Side-chain edits in a nanobody designed against a Pedobacter ACT domain-containing protein

Target sequence: MSRYITIISTIIESGSDTGLIALAAAGLQDISEWSIDLEDCDKVIRIVSAKDISNEFCEKLALFGIKASVMQIFDDRYHLM

Starting nanobody sequence: QVQLQESGGGLVQPGGSLRLSCAASGSIDSRSAMGWYRQTPGNQRELVATIIGSDLTDYADSLKGRFTISRENAENTVYLQMNSLKPEDTAIYYCKYMKRLSENRARAYWGQGTQVTVSS

Predicted complex (target, then binder):
């Protein structure tokens, strides 16, 4: 079974942006977990999903006004893509 | 361990309405997302609607205006009001609960699904 881990850097401009990140993740059926490191200057988001959802997730964030870029994608067994 | 209890599915004529409900077990957390997805045979699940808290919502574009998601936080329950139903809405409807494990982490749980059939 495929398992992707996507690492995304963000620019978060307000405290309410984590709610929008949660809404974006909730709208994609392939996402099974997410986390964010708020102590990191890049506010790194880690997403676990069944498919490569990096484009869809970043597009969703952009609709909410959140600038994001993909740092890394690991597929099945944590191989670098 | 999260248990999801779905209800409200069934057979309805075109133009009719149904209201689905889904209750998640465990502690009430308004930060959690709850929502509905649907699946027809041979296709991937698709978004119907999601909600965080009582009013932060996201809908599939094609379903806006006919379907309304709402949430009753006191019982950790989400509802989907489906109006003006069409045969194309026939599917298994799955509840999804994106539980917050902490302020910074969440995990998805899925219901077993409830069948909605729209036919004359």
């Amino acid at each position: 079974m495929s398992r992707y881990i996507t690492i995304i850097s963000t620019i978060i401009e307000s405290g309410s942006d984590t709610g929008l990140i949660a809404l974006a993740a909730a709208g994609l059926q392939d996402i099974s977990e997410w986390s964010i490191d708020l102590e990191d200057c890049d506010k790194v988001i880690r997403i676990v999903s069944a498919k490569d959802i990096s484009n869809e997730f970043c597009e969703k964030l952009a609709l909410f006004g959140i600038k994001a870029s993909v740092m890394q994608i690991f597929d099945d067994r944590y191989h670098l893509m | 361990q999260v248990q999801l209890q779905e209800s409200g599915g069934g057979l309805v004529q075109p133009g009719g309405s149904l209201r689905l409900s889904c209750a998640a077990s465990g502690s009430i957390d308004s930060r959690s997302a709850m929502g509905w997805y649907r699946q027809t045979p041979g296709n991937q699940r698709e978004l119907v609607a999601t909600i965080i808290g009582s009013d932060l919502t996201d809908y599939a574009d094609s379903l806006k205006g006919r379907f309304t998601i709402s949430r009753e936080n006191a019982e950790n329950t989400v509802y989907l009001q489906m109006n003006s139903l069409k045969p194309e809405d026939t599917a298994i409807y799955y509840c999804k609960y994106m539980k917050r494990l902490s302020e910074n982490r969440a995990r998805a749980y899925w219901g077993q699904g409830t069948q909605v059939t729209v036919s004359s």

The site comprised a target helix bearing Ala22, Leu23 and Ala26, the following loop, and a strand from Ser32 to Ile36, with Lys60 nearby. The nanobody's CDR2 lay on the helix, framework residues met the loop, and CDR3 paired with the strand through backbone hydrogen bonds. Residues are numbered sequentially along each chain, not by an antibody scheme.

All structures and binding outcomes were computational predictions, and none was measured. Every edit was made in the nanobody, and each variant was compared with the parent, the best design up to that point.

1. L56I changed a CDR2 leucine that rested against target Leu23. Predicted affinity was essentially unchanged, and the edit was not kept. Ile56 made the same contact, while nanobody Met98 gained one with target Ile31. Either aliphatic shape apparently suited this spot.

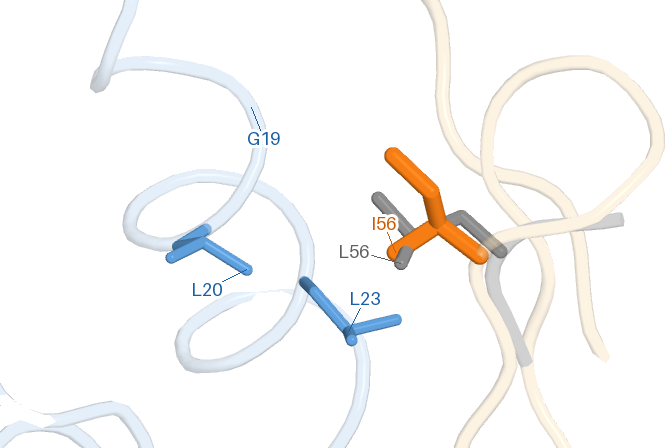
L56I beside target Gly19, Leu20 and Leu23, with the old side chain gray, the new one orange and target residues blue. These views use one predicted model apiece and draw its polar contacts as dashes; the text counts only contacts that most of the models share.

2. T57N/A106L altered Thr57, which only grazed target Leu23, and Ala106, which lay against target Trp34 and shared a backbone hydrogen bond with it. The variant underperformed severely in silico and was discarded. No reliable pose emerged, and the loss could not be assigned to either edit.

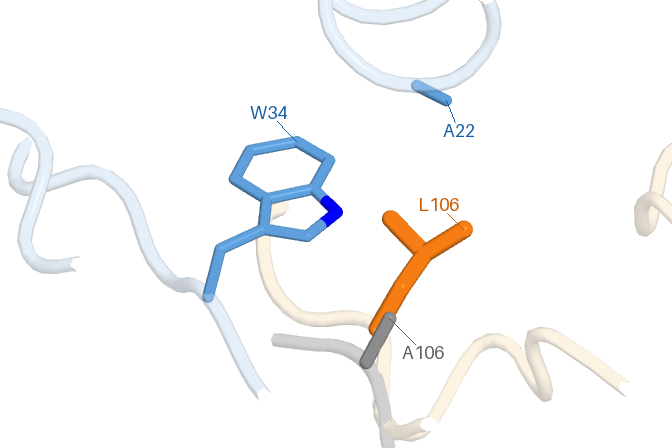
A106L with target Ala22 and Trp34.

3. R100G removed a CDR3 side chain that leaned on target Trp34. Predicted affinity was lower, so the parent stood. The complex could not be modelled with confidence. Glycine may have left CDR3 too flexible to align readily with the target strand.

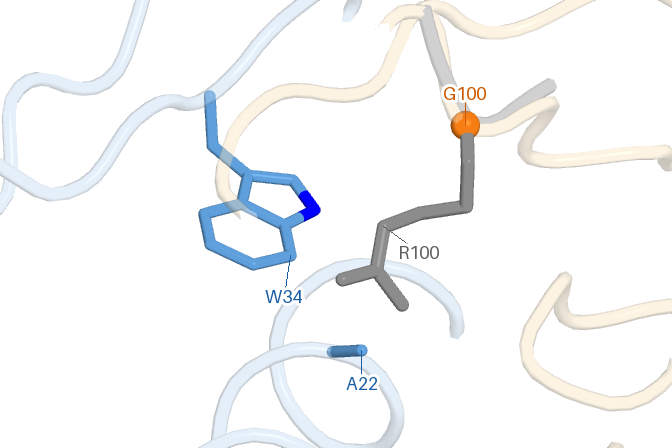
R100G with target Ala22 and Trp34.

4. T50W/L56F put aromatic rings in place of Thr50, which contacted target Ala26, and Leu56, which contacted target Leu23. The variant performed about as well as the parent in silico and was not retained. Trp50 covered target Ala26 and Gly27, but Phe56 found no stable partner. Nanobody Tyr37 lost hydrogen bonds to the target loop, while Lys96 gained one. Gains and losses may have cancelled.

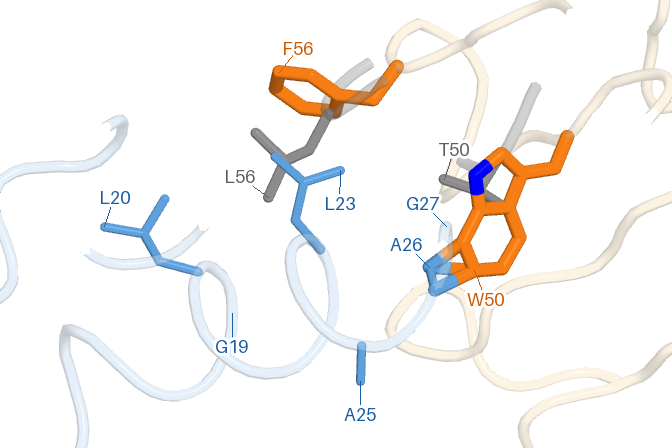
T50W/L56F with target residues including Leu23, Ala26 and Gly27.

5. T50Y/I52P replaced Thr50, on target Ala26, and Ile52, on target Ala22 and Leu23. The modelled interface deteriorated sharply, and both edits were dropped. No dependable pose was obtained. Proline could have distorted CDR2, but this pair did not separate its effect from that of tyrosine.

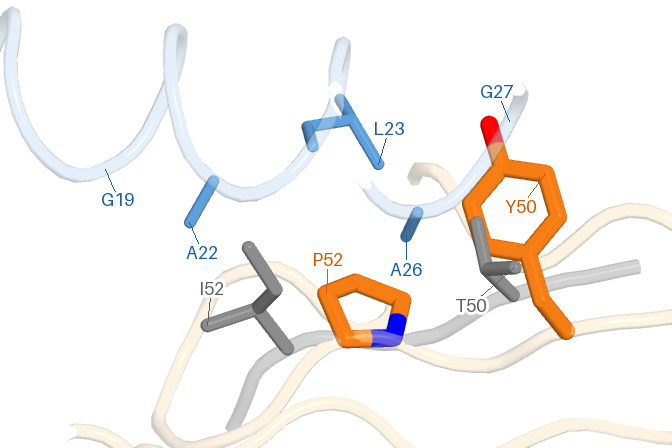
T50Y/I52P with target residues including Ala22, Leu23 and Ala26.

6. M98Y changed a CDR3 methionine that lightly brushed target Ala25, Ala26, Ile31 and Trp34. The edit was expected to hurt binding greatly and was rejected. The variant's placement was uncertain. A rigid ring probably fitted poorly between helix and strand, where methionine could bend.

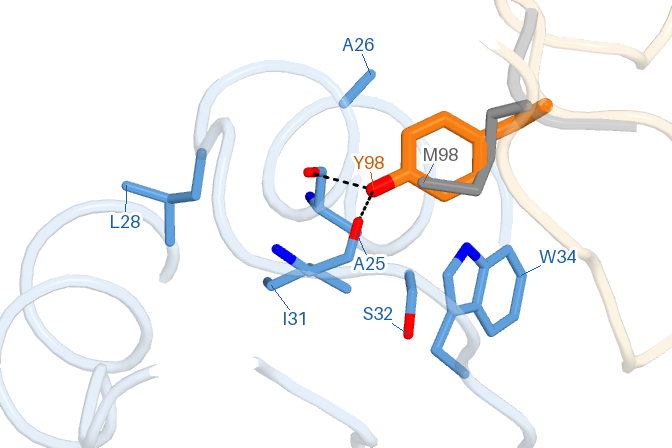
M98Y with target residues including Ala25, Ala26, Ile31 and Trp34.

7. A108I enlarged an alanine that sat against target Ser32 and paired with its backbone. Predicted affinity fell far below that of the parent, which was kept. With no trustworthy pose to inspect, one plausible explanation was that the branched side chain crowded the strand pairing.

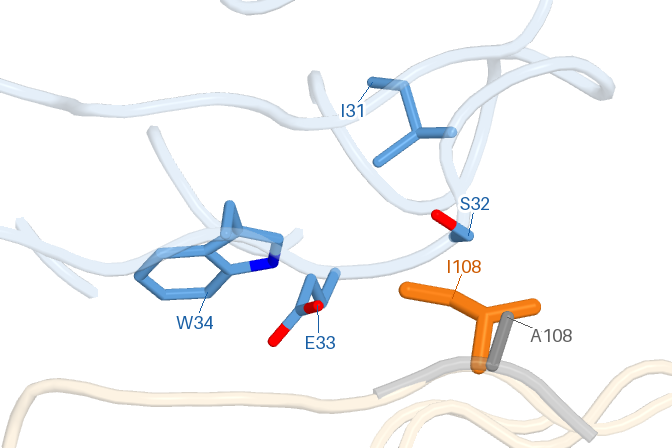
A108I with target Ile31, Ser32, Glu33 and Trp34.

8. A106Q lengthened the side chain at the position paired with target Trp34. This variant outperformed the parent in silico and replaced it. Gln106 kept both the backbone bond and the packing. Nanobody Lys96 and Met98 gained contacts with target Ala26, and Leu56 reached target Leu20, while Arg100 left Trp34. Glutamine may have lain well along the indole ring and subtly reseated the nanobody on the helix.

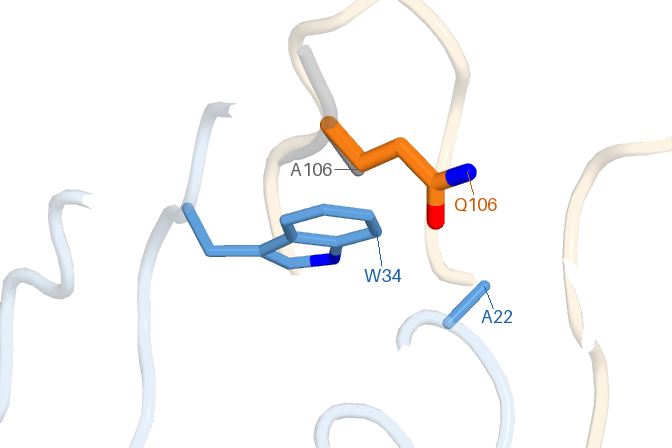
A106Q with target Ala22 and Trp34.

9. N104T changed an asparagine that paired with the backbone of target Ile36 and packed against Ile36 and Leu38. The variant underperformed in silico, and asparagine stayed. Thr104 preserved all these interactions, so the contacts did not explain the decline.

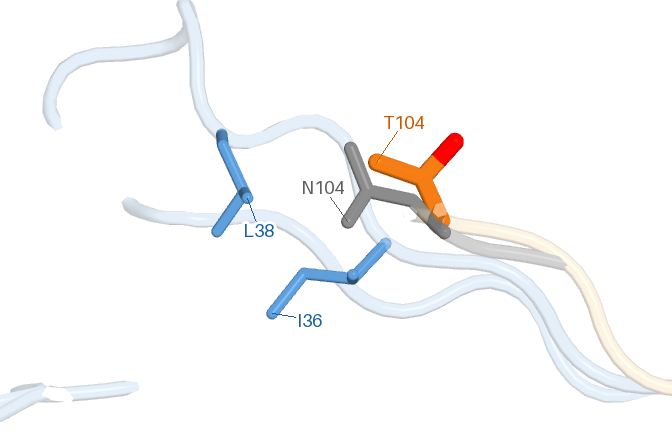
N104T with target Ile36 and Leu38.

10. T50Y, this time alone, replaced the threonine on target Ala26. Predicted affinity was much lower, and the edit was abandoned. No credible pose was found. Tyrosine was thus damaging without I52P. Size alone seemed an unlikely cause, since tryptophan had been tolerated alongside L56F; ring shape or the hydroxyl may have mattered.

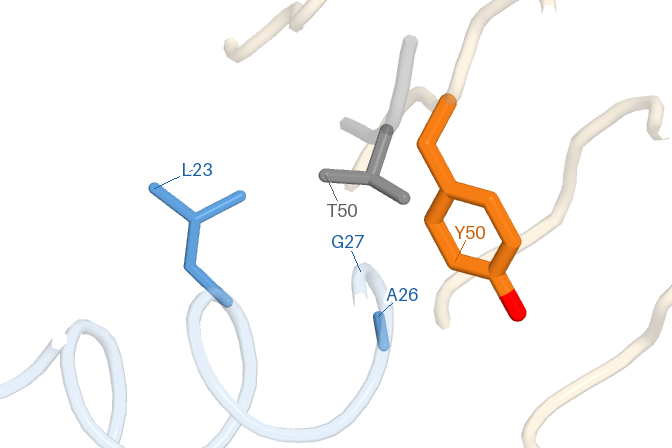
T50Y with target Leu23, Ala26 and Gly27.

11. D58F replaced a CDR2 aspartate that touched target Leu23 and formed a salt bridge with target Lys60. The modelled interface deteriorated markedly, leaving the parent in place. The pose was unreliable. Phenylalanine could not pair with lysine's charge, a loss that extra hydrophobic surface apparently did not offset.

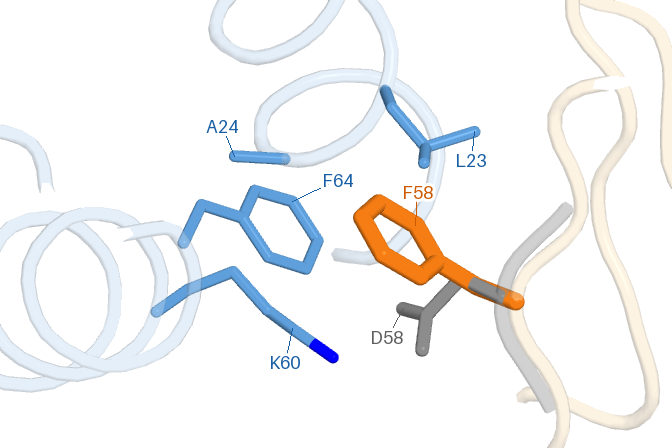
D58F, superposed on the parent's pose, with target Leu23, Ala24, Lys60 and Phe64.

12. T50L/I51K changed Thr50, on target Ala26, and Ile51, which had marginal contact with target Leu23. Together the edits were expected to help binding, and both joined A106Q in the parent. Leu50 spanned target Leu23 and Ala26, whereas Lys51 had no persistent target contact. The backbone of nanobody Arg45 gained a hydrogen bond to target Gln29, while Leu47 and Leu56 lost some packing. Leucine plausibly suited the nonpolar helix face, although neither edit was tested alone.

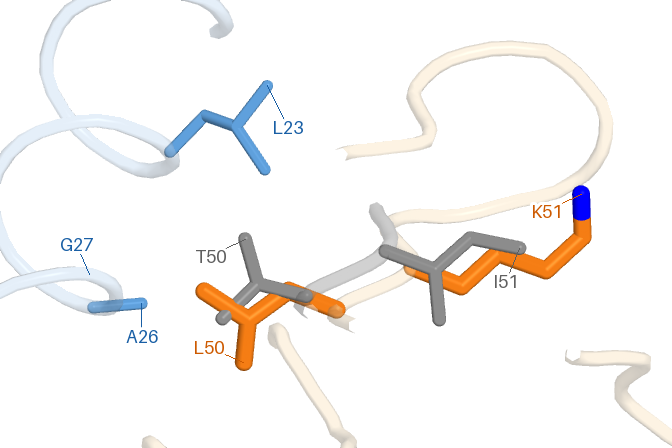
T50L/I51K with target Leu23, Ala26 and Gly27.

13. R107H replaced an arginine that lay along target Glu33 and formed a salt bridge with it. Predicted affinity dropped, and arginine was retained. His107 hydrogen-bonded to Glu33 and to the backbone of target Ser32. These bonds from a shorter, mostly neutral side chain probably did not make up for the lost charge pair.

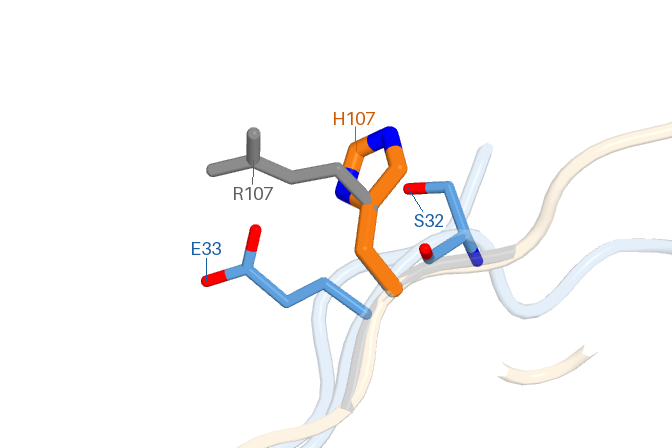
R107H with target Ser32 and Glu33.

14. N104S shortened the asparagine that met target Ile36 and Leu38. The edit was expected to hurt binding and was not adopted. Ser104 held on to Ile36 but no longer reached Leu38. Because threonine had kept that contact and also fared worse, asparagine's advantage may have lain in supporting the local CDR3 conformation.

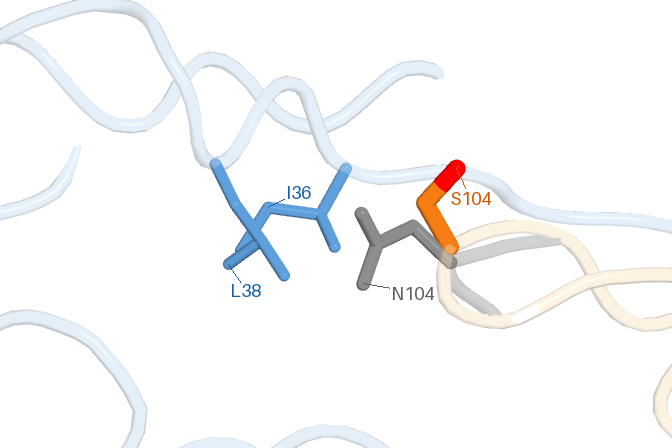
N104S with target Ile36 and Leu38.

15. R100M changed an arginine that, in this parent, had no sustained contact with the target. The modelled interface improved, and the variant became the parent. Met100 made no lasting contact either, leaving the gain unexplained by direct interactions. Methionine may have reduced the positive charge crowded into CDR3 without adding glycine's flexibility.

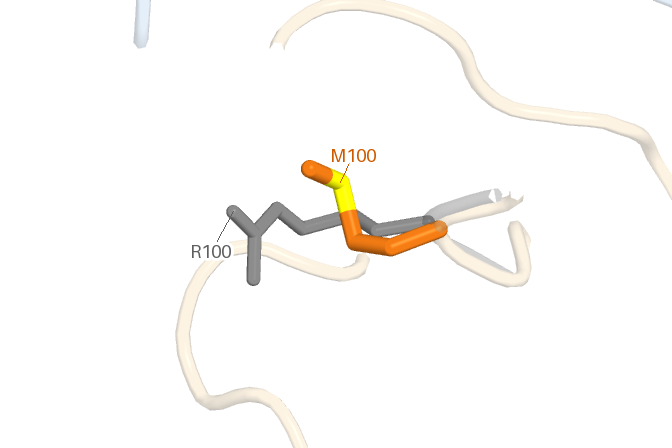
R100M, with no target residue near enough to be drawn.

16. A33P altered a CDR1 alanine that skimmed target Ala26. The variant underperformed by a wide margin in silico and was set aside. The nanobody shifted to a different pose, with Pro33 against target Ile5 and Phe74, outside the original site. Proline may have reshaped the backbone supporting the binding face.

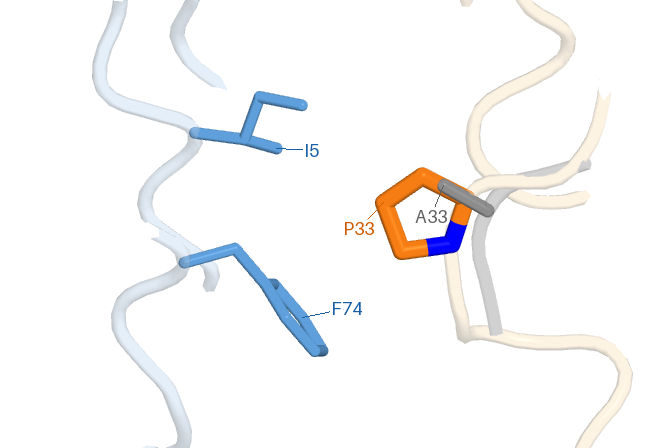
A33P with target Ile5 and Phe74, the parent being superposed on the variant's pose.

The best design overall was variant 15, carrying T50L/I51K/R100M/A106Q. Its interface was modelled with confidence, and its predicted affinity was far higher than that of the starting nanobody.

Final nanobody sequence: QVQLQESGGGLVQPGGSLRLSCAASGSIDSRSAMGWYRQTPGNQRELVALKIGSDLTDYADSLKGRFTISRENAENTVYLQMNSLKPEDTAIYYCKYMKMLSENRQRAYWGQGTQVTVSS

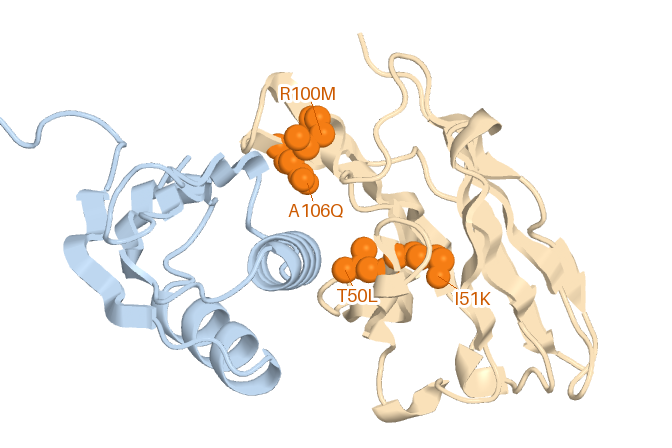
The final complex, with the target pale blue, the nanobody pale orange and side chains differing from the start as orange spheres.

Against this target, the predictions favored a CDR3 paired with the strand, with nanobody Asn104, Gln106 and Ala108 opposite target Ile36, Trp34 and Ser32. Asparagine was preferred to threonine or serine at 104, glutamine to alanine at 106, and alanine to isoleucine at 108. They also favored two salt bridges, from nanobody Arg107 to target Glu33 and from nanobody Asp58 to target Lys60.

The helix face around target Ala22, Leu23 and Ala26 was best served by nonpolar, nonaromatic side chains: nanobody Leu50 (introduced with Lys51), Ile52 and Met98. Position 56 accepted leucine or isoleucine, and methionine was favored at 100 despite lacking a steady contact. Nanobody Tyr37 and Lys96 supplied hydrogen bonds to the backbone where the helix ended, and Arg45 and Trp110 met target Gln29, though none of these four was varied. The predictions argued against tyrosine at nanobody positions 50 or 98, glycine at 100, proline at 33, and giving up the charge at 58 or 107.